# Designing a Minibinder Against an Acyl-CoA-Binding Domain

The target is an ACB (acyl-CoA-binding) domain protein from Streptomyces; the sequence shown may be one domain of it. Such domains bind fatty acyl-CoA esters.

Target sequence: MSVGLDNPEFAQAAENIKRLTDTPDTDTRLKLYAYFQQAIIGDASTHAPAGTLDFAAKAKWHAWNEVRGMDQSEATLKYIELAKAVLQR

The site is mostly helical. Its nonpolar surface includes L5, F10, A11, Y33, F36, I40, I41, W61 and W64. Around this lie the basic K18 and K60 and the acidic D6, E15 and D43.

The binder is a 69-residue, three-helix minibinder. Helix 1 and helix 2 make most of the contacts, along with the loop joining them.

Starting binder: ESPQIRIILDFLEILEEDGLPGDPERLARTFRRMIRILERQPRLSPRERRAYRALQRLLAESEREIRAQ

A model of the two together, with the target as the first chain:
Amino acid sequence: MSVGLDNPEFAQAAENIKRLTDTPDTDTRLKLYAYFQQAIIGDASTHAPAGTLDFAAKAKWHAWNEVRGMDQSEATLKYIELAKAVLQR
Amino acid sequence: ESPQIRIILDFLEILEEDGLPGDPERLARTFRRMIRILERQPRLSPRERRAYRALQRLLAESEREIRAQ
Repeated sequence: MSVGLDNPEFAQAAENIKRLTDTPDTDTRLKLYAYFQQAIIGDASTHAPAGTLDFAAKAKWHAWNEVRGMDQSEATLKYIELAKAVLQR
Repeated sequence: ESPQIRIILDFLEILEEDGLPGDPERLARTFRRMIRILERQPRLSPRERRAYRALQRLLAESEREIRAQ
């Protein structure tokens, strides 16, 4: 399986999430972010963003780092699965 | 817009917010792939052309970082 860029279901899921007017909770948004980044790029950098009081950027890095080592194909599927659950709320 | 193009644009919005927190070799691979996708399009909208130029700059930055290792 290729990265998420080559998966039409992944692309549709991402678009559907972007269009939501009723945003999911913070934990769910962080998981969606983490799977998205892992599916597109792969592993986060080895170090969290340095020297900033930007807690949101740090939270995003930590969520992404929790899926370190996850195959990009698996992250693609995990994103789709979570997005579908969110869209069905 | 094709599904791949939408993902590229969304991805760049996220990078604009967060900076480049990924591994530079993985980032460079990602940017090269996105650039190739855009180069295959017969035309690029103004927004897509801006994304193409941004990806070229980001790739150059990642390649410099790889060389610095």

All structures and outcomes here are computed by a prediction model; no experiment has tested them. Each round alters the template, meaning the best design so far.

## 1. Q4Y, R26N and T30Y

On helix 1, Q4 hydrogen-bonds to the target's D6 and to the backbone of L5. On helix 2, R26 forms a salt bridge with D43 and packs on G42, while T30 hydrogen-bonds to the backbone of I40. What happens when all three change?

The trio is predicted to be severely harmful, and the template stays. The model no longer places the new side chains with confidence. Losing R26's positive charge near D43 may contribute, but the three effects cannot be separated.

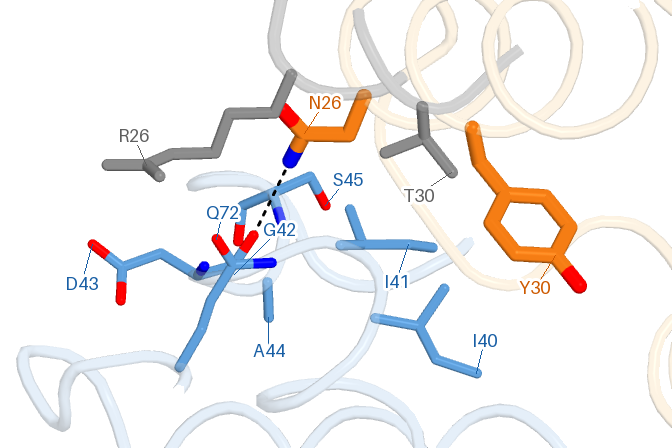
T30Y and R26N near the target's I40, I41 and D43, with old side chains in gray, new ones in orange and the target's residues in blue. The close-ups each come from a single predicted structure, whose polar contacts are dashed; only those that persist from model to model count as bonds in the text.

## 2. I7Y, D18E and P21L

I7, on helix 1, sits against the target's L5, F10, A11 and F36. Further along, D18 pairs with K60 and hydrogen-bonds to Y33. In the loop, P21 hydrogen-bonds to S45 through its backbone and packs on W64. Can the site take these substitutions together?

Computed binding goes down sharply, so the template is kept. None of the three new residues has a trustworthy position. Tyrosine's larger, partly polar side chain may suit I7's nonpolar surroundings poorly, though its partners could be equally responsible.

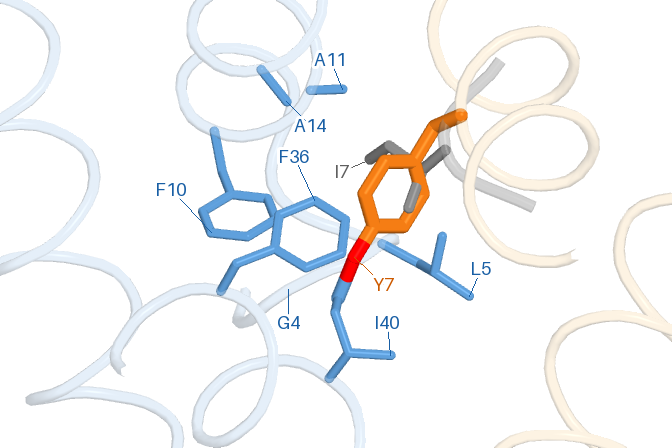
I7Y beside the target's L5, F10, A11, F36 and I40.

## 3. F11R, E13A and D18Q

F11 lies on helix 1 against the target's F36, I40 and I41. E13 forms a salt bridge with K18, and D18 contacts K60 and Y33. How does the interface respond to an arginine at 11 and the loss of two acids?

This version is expected to be a much weaker binder and is dropped. The predicted interface is too uncertain to read new contacts from. A likely factor is arginine's charge facing a nonpolar patch, but losing the acids near K18 and K60 may matter too.

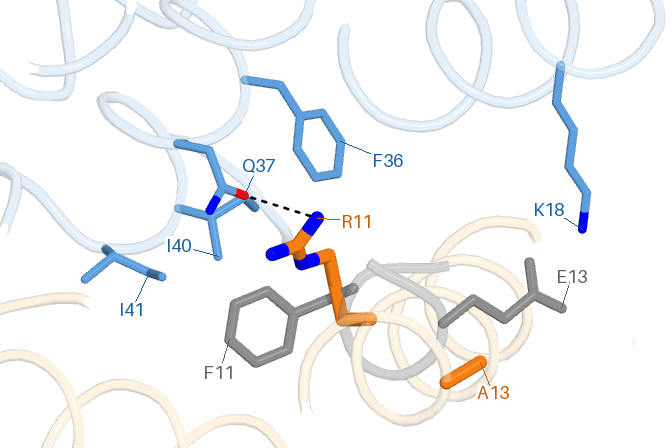
F11R and E13A near the target's K18, F36, I40 and I41.

## 4. E17K

E17, on helix 1, forms a salt bridge with the target's K60. Lysine reverses its charge. Does this single substitution upset the interface?

It is predicted to be harmless, with no real change, and the template stands. K17 makes no lasting contact with the target. Probably the original salt bridge contributed little, and the long lysine can point away from K60.

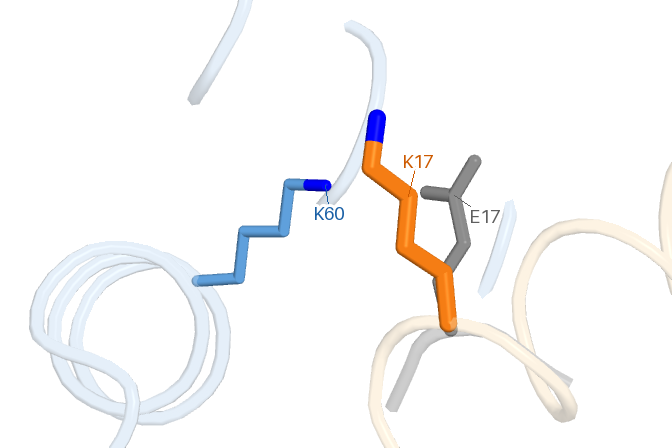
E17K near the target's K60.

## 5. L27V, T30W and R33I

These three sit on helix 2. L27 packs on the target's I41, T30 hydrogen-bonds to the backbone of I40, and R33 forms a salt bridge with D6. Is a more nonpolar helix 2 an improvement?

Predicted affinity is far lower, and the template is unchanged. The model cannot settle where the new side chains go. Tryptophan is much larger than threonine and may not fit beside I40, but this round alone cannot single it out.

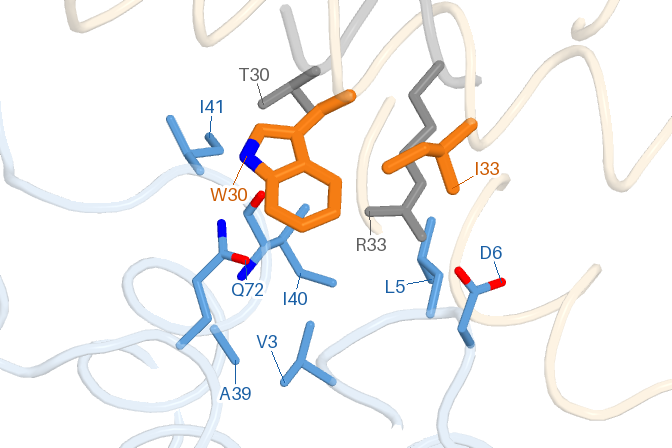
T30W and R33I around the target's L5, D6, I40 and I41.

## 6. Q4Y, I7N and P21R

Q4 returns as tyrosine, giving up its hydrogen bonds to the target's D6 and L5. I7, which packs on L5, F10, A11 and F36, becomes a polar asparagine. P21, bonded to S45 and packed on W64, becomes arginine. What is the net effect?

Computed binding stays about level, so nothing is carried forward. Y4 packs on L5, P8 and A11, while N7 keeps L5 and A11 and hydrogen-bonds to the backbone of A11. R21 has only slight contact with I41 and W64, and E17 loses K60. Elsewhere, P3 gains A11 and L20 gains P49 and K60; these gains may offset the losses.

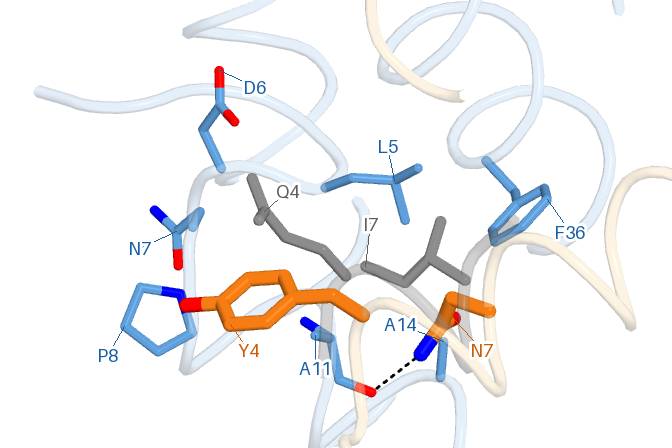
I7N and Q4Y near the target's L5, D6, P8, A11 and F36.

## 7. M34E

M34, on helix 2, packs on the target's L5. Glutamate is of similar length but negatively charged. Will the site accept it?

This one substitution is predicted to be very harmful, and the template remains. The interface is no longer modelled with confidence, so E34 has no reliable contacts. With nothing else changed, the loss belongs to M34E, probably because a charge replaces a nonpolar side chain beside L5.

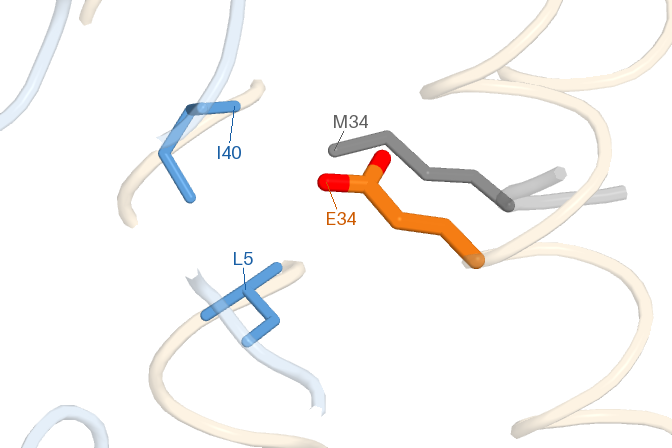
M34E near the target's L5 and I40.

## 8. I7A, R26D and R67A

I7 packs on the target's L5, F10, A11 and F36. R26 pairs with D43 and touches G42, whereas R67, on helix 3, has no steady contact. What follows from trimming two of these and reversing the charge of the third?

The result is expected to be a far weaker binder, and it is discarded. A7 only grazes L5, A11 and F36. D26 now packs on I41, and A67 remains without contact. Q4, R29 and T30 pick up new contacts that evidently do not compensate. The small alanine and an acid near D43 are both plausible causes.

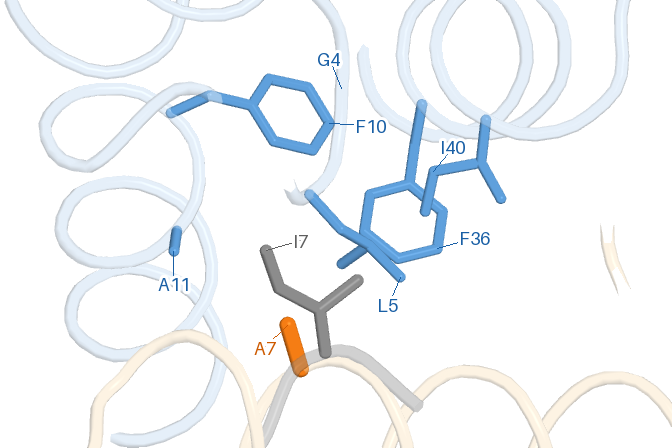
I7A near the target's L5, F10, A11, F36 and I40.

## 9. D10E

D10, on helix 1, forms a salt bridge with the target's K18. Glutamate has the same charge on a slightly longer side chain. Does the extra length matter?

It is predicted to be harmless, neither gain nor loss, and D10 stays in the template. E10 keeps the salt bridge with K18. The likely reason is simple: the charge is preserved.

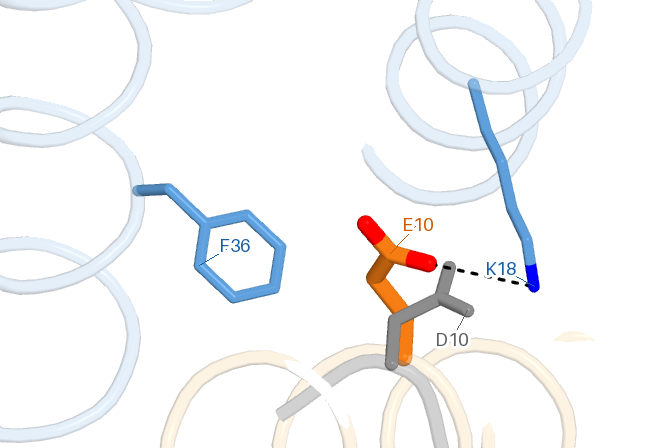
D10E near the target's K18 and F36.

## 10. D18E, L27E and T30D

D18 contacts the target's K60 and Y33, L27 packs on I41, and T30 hydrogen-bonds to the backbone of I40. All three become acidic. Can this part of the site take the added negative charge?

Computed binding drops steeply, leaving the template as it was. No new contact can be read with confidence. L27E is a reasonable suspect, since it sets a charge against nonpolar I41, but the round does not isolate it.

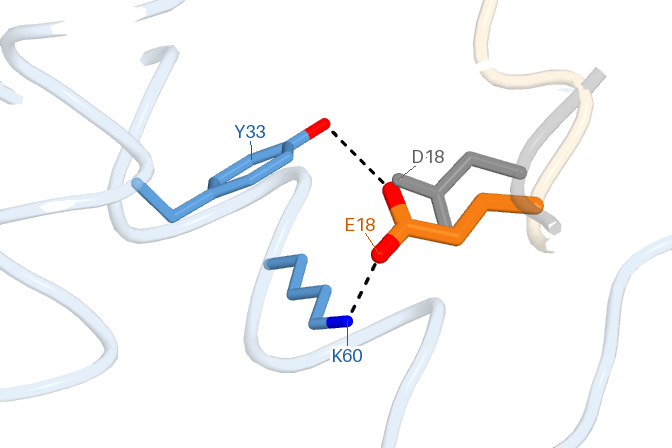
D18E near the target's Y33 and K60.

## 11. I14V

I14, on helix 1, packs on the target's Y33 and F36. Valine is also nonpolar but slightly smaller. Is the difference felt?

Predicted affinity is essentially unchanged, and I14 is retained. V14 still packs on Y33 but loses F36. Keeping a nonpolar side chain here is probably enough to absorb that small loss.

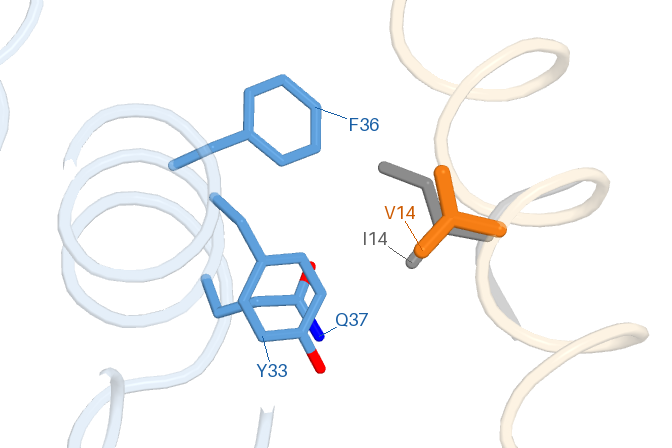
I14V near the target's Y33 and F36.

## 12. I7W, E13D and D18L

I7 rests among the target's L5, F10, A11 and F36. E13 pairs with K18, and D18 with K60. Here position 7 receives a large aromatic ring, 13 keeps its charge on a shorter side chain, and 18 loses its charge. Is this a better match?

The combination is predicted to be strongly harmful, so the template holds. The model commits to no arrangement for the new residues. Tryptophan may be too large for the space I7 occupied, though D18L also removes an acid near K60.

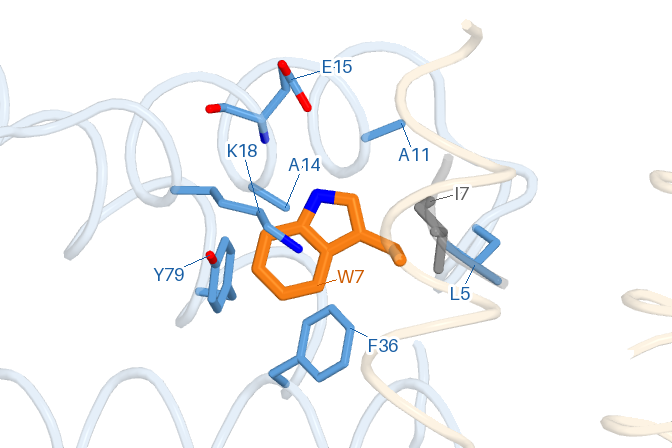
I7W near the target's L5, A11, K18 and F36.

## 13. I7L

Position 7 changes alone this time. I7 touches the target's L5, F10, A11 and F36; leucine has the same size but a different branching. Does shape alone matter?

It is predicted to be helpful, a clear improvement, and L7 enters the template. It keeps all four contacts and adds I40. The altered shape probably lets it cover a little more nonpolar surface.

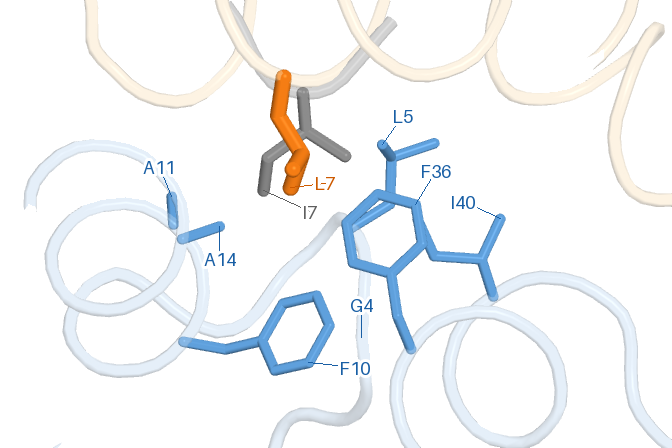
I7L near the target's L5, F10, A11, F36 and I40.

## 14. P3D, L7I and L20R

L7 returns to isoleucine, giving up a side chain that packs on the target's L5, F10, A11, F36 and I40. P3, near the start of helix 1, just touches A11, and L20, in the loop, has no steady contact. Where does this leave the design?

Computed binding neither rises nor falls appreciably, and the template keeps L7. I7 holds every listed contact except F36. D3 packs on A11, R20 finds no partner, D18 gains Y33, and D10 no longer packs on K18. The contacts do not explain why reverting L7 costs so little here; the other two substitutions may mask it.

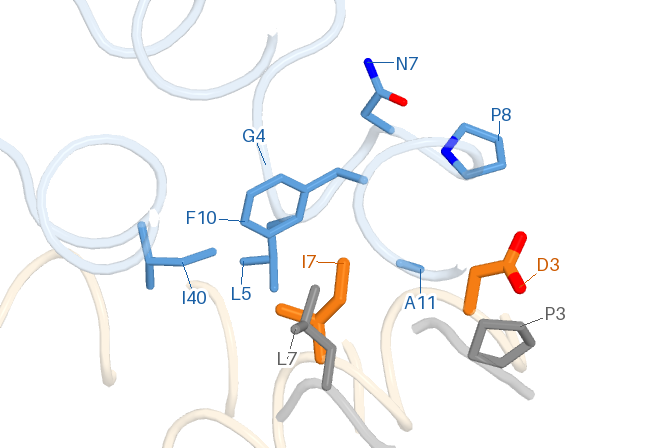
L7I and P3D near the target's L5, F10, A11 and I40.

## 15. R33I

R33, on helix 2, forms a salt bridge with the target's D6. Isoleucine was tried here in round 5, in company; now it stands alone. Is the salt bridge essential?

R33I is predicted to be harmless, with no meaningful shift, and R33 remains. I33 packs on M1 and S2 instead, while D18 gains contact with Y33. The new nonpolar contact may make up for the lost charge pair. Round 5's large loss therefore points more towards L27V, T30W or the combination.

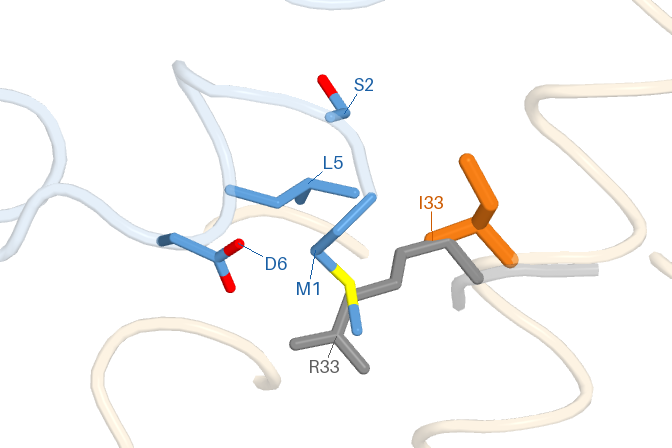
R33I near the target's M1, S2, L5 and D6.

## 16. D18N, D23E and L27M

In the current template, D18 packs on the target's K60 and forms a salt bridge with it. D23, in the loop, makes only light contact with D43, A44 and S45. L27 packs on I41. How do three conservative substitutions add up?

This trio is expected to be a clearly stronger binder, and all three join the template. N18 hydrogen-bonds to K60, and M27 still packs on I41. E23 packs on S45 and bonds to the backbones of D43 and T46. L20 now meets L53, K60 and W61, although P21 loses one hydrogen bond to S45. The fuller loop contacts may explain the gain, but no single substitution can claim it.

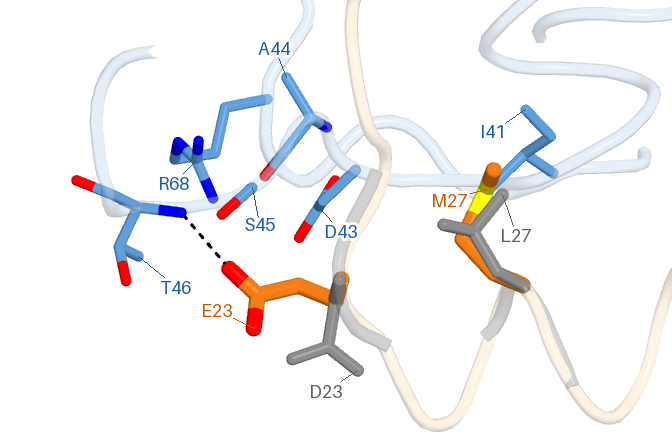
D23E and L27M near the target's I41, D43, S45 and T46.

## 17. F11Y, R26Y and T30I

F11 packs on the target's F36, I40 and I41. R26 now packs on I41, G42 and D43, and T30 hydrogen-bonds to the backbone of I40. Can two tyrosines and an isoleucine take over these roles?

Predicted affinity is much lower, and the template is untouched. Y11 loses I41 but hydrogen-bonds to Q37, Y26 keeps I41 and D43, and I30 packs on L5 and I40. Meanwhile L7 loses I40, and I14 loses Y33 and F36. The substitutions may disturb helix 1's nonpolar packing, though which one does so is unclear.

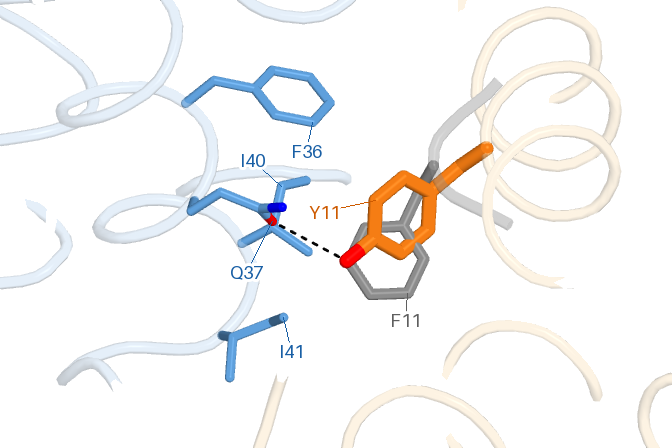
F11Y near the target's F36, Q37, I40 and I41.

## 18. P21T

P21, in the loop, shares a backbone hydrogen bond with the target's S45 and packs on S45, P49 and W61. Threonine is more polar and less rigid. Is proline needed?

It is predicted to be harmless, making little difference, and P21 stays. T21 keeps the backbone bond, P49 and W61. T30 gains I41, but L20 loses L53, K60 and W61. Retaining the backbone bond may help explain the tolerance; why L20's losses cost so little is not evident.

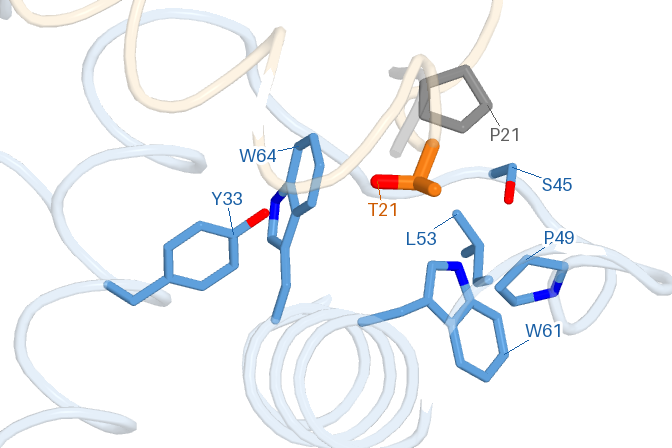
P21T near the target's S45, P49, L53 and W61.

## What this target wants from a binder

The best design is the one from round 16, which carries I7L, D18N, D23E and L27M. It is predicted to bind far more strongly than the starting binder.

Final binder: ESPQIRLILDFLEILEENGLPGEPERMARTFRRMIRILERQPRLSPRERRAYRALQRLLAESEREIRAQ

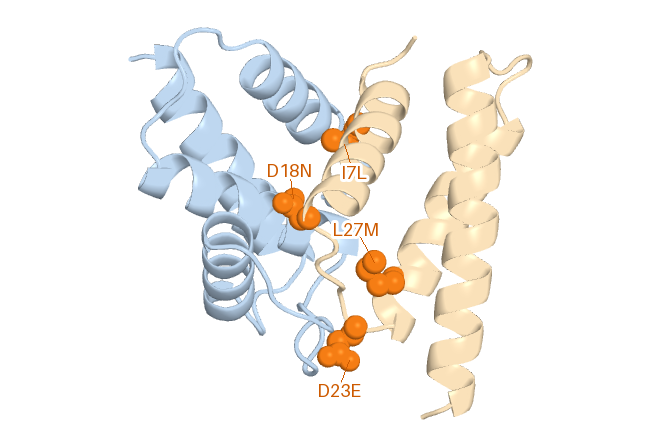
The whole final complex, with the target in pale blue, the binder in pale orange and the side chains that differ from the start as orange spheres.

The predictions favor a nonpolar core. Position 7 does best with leucine, against the target's L5, F10, A11, F36 and I40. Position 14 accepts isoleucine or valine, and 34 should stay nonpolar, since glutamate alone is predicted to be ruinous. Phenylalanine at 11 and leucine or methionine at 27 also look sound; charged replacements there appear only in failing combinations.

Around that core, charge should complement the target. An acid at 10 suits K18, whether aspartate or glutamate, and E13 faces the same lysine. Asparagine at 18 works beside K60. R26, near D43, and the small T30, beside I40, are best kept: every round that changed either fared far worse, though never with that change alone.

In the loop, glutamate at 23 accompanies fuller contacts with D43, S45 and T46, while position 21 has some freedom. So do positions 17 and 33, where losing a salt bridge costs little in the predictions.

What to avoid, then, is a charge against the nonpolar core and, more tentatively, alanine or a large aromatic at position 7.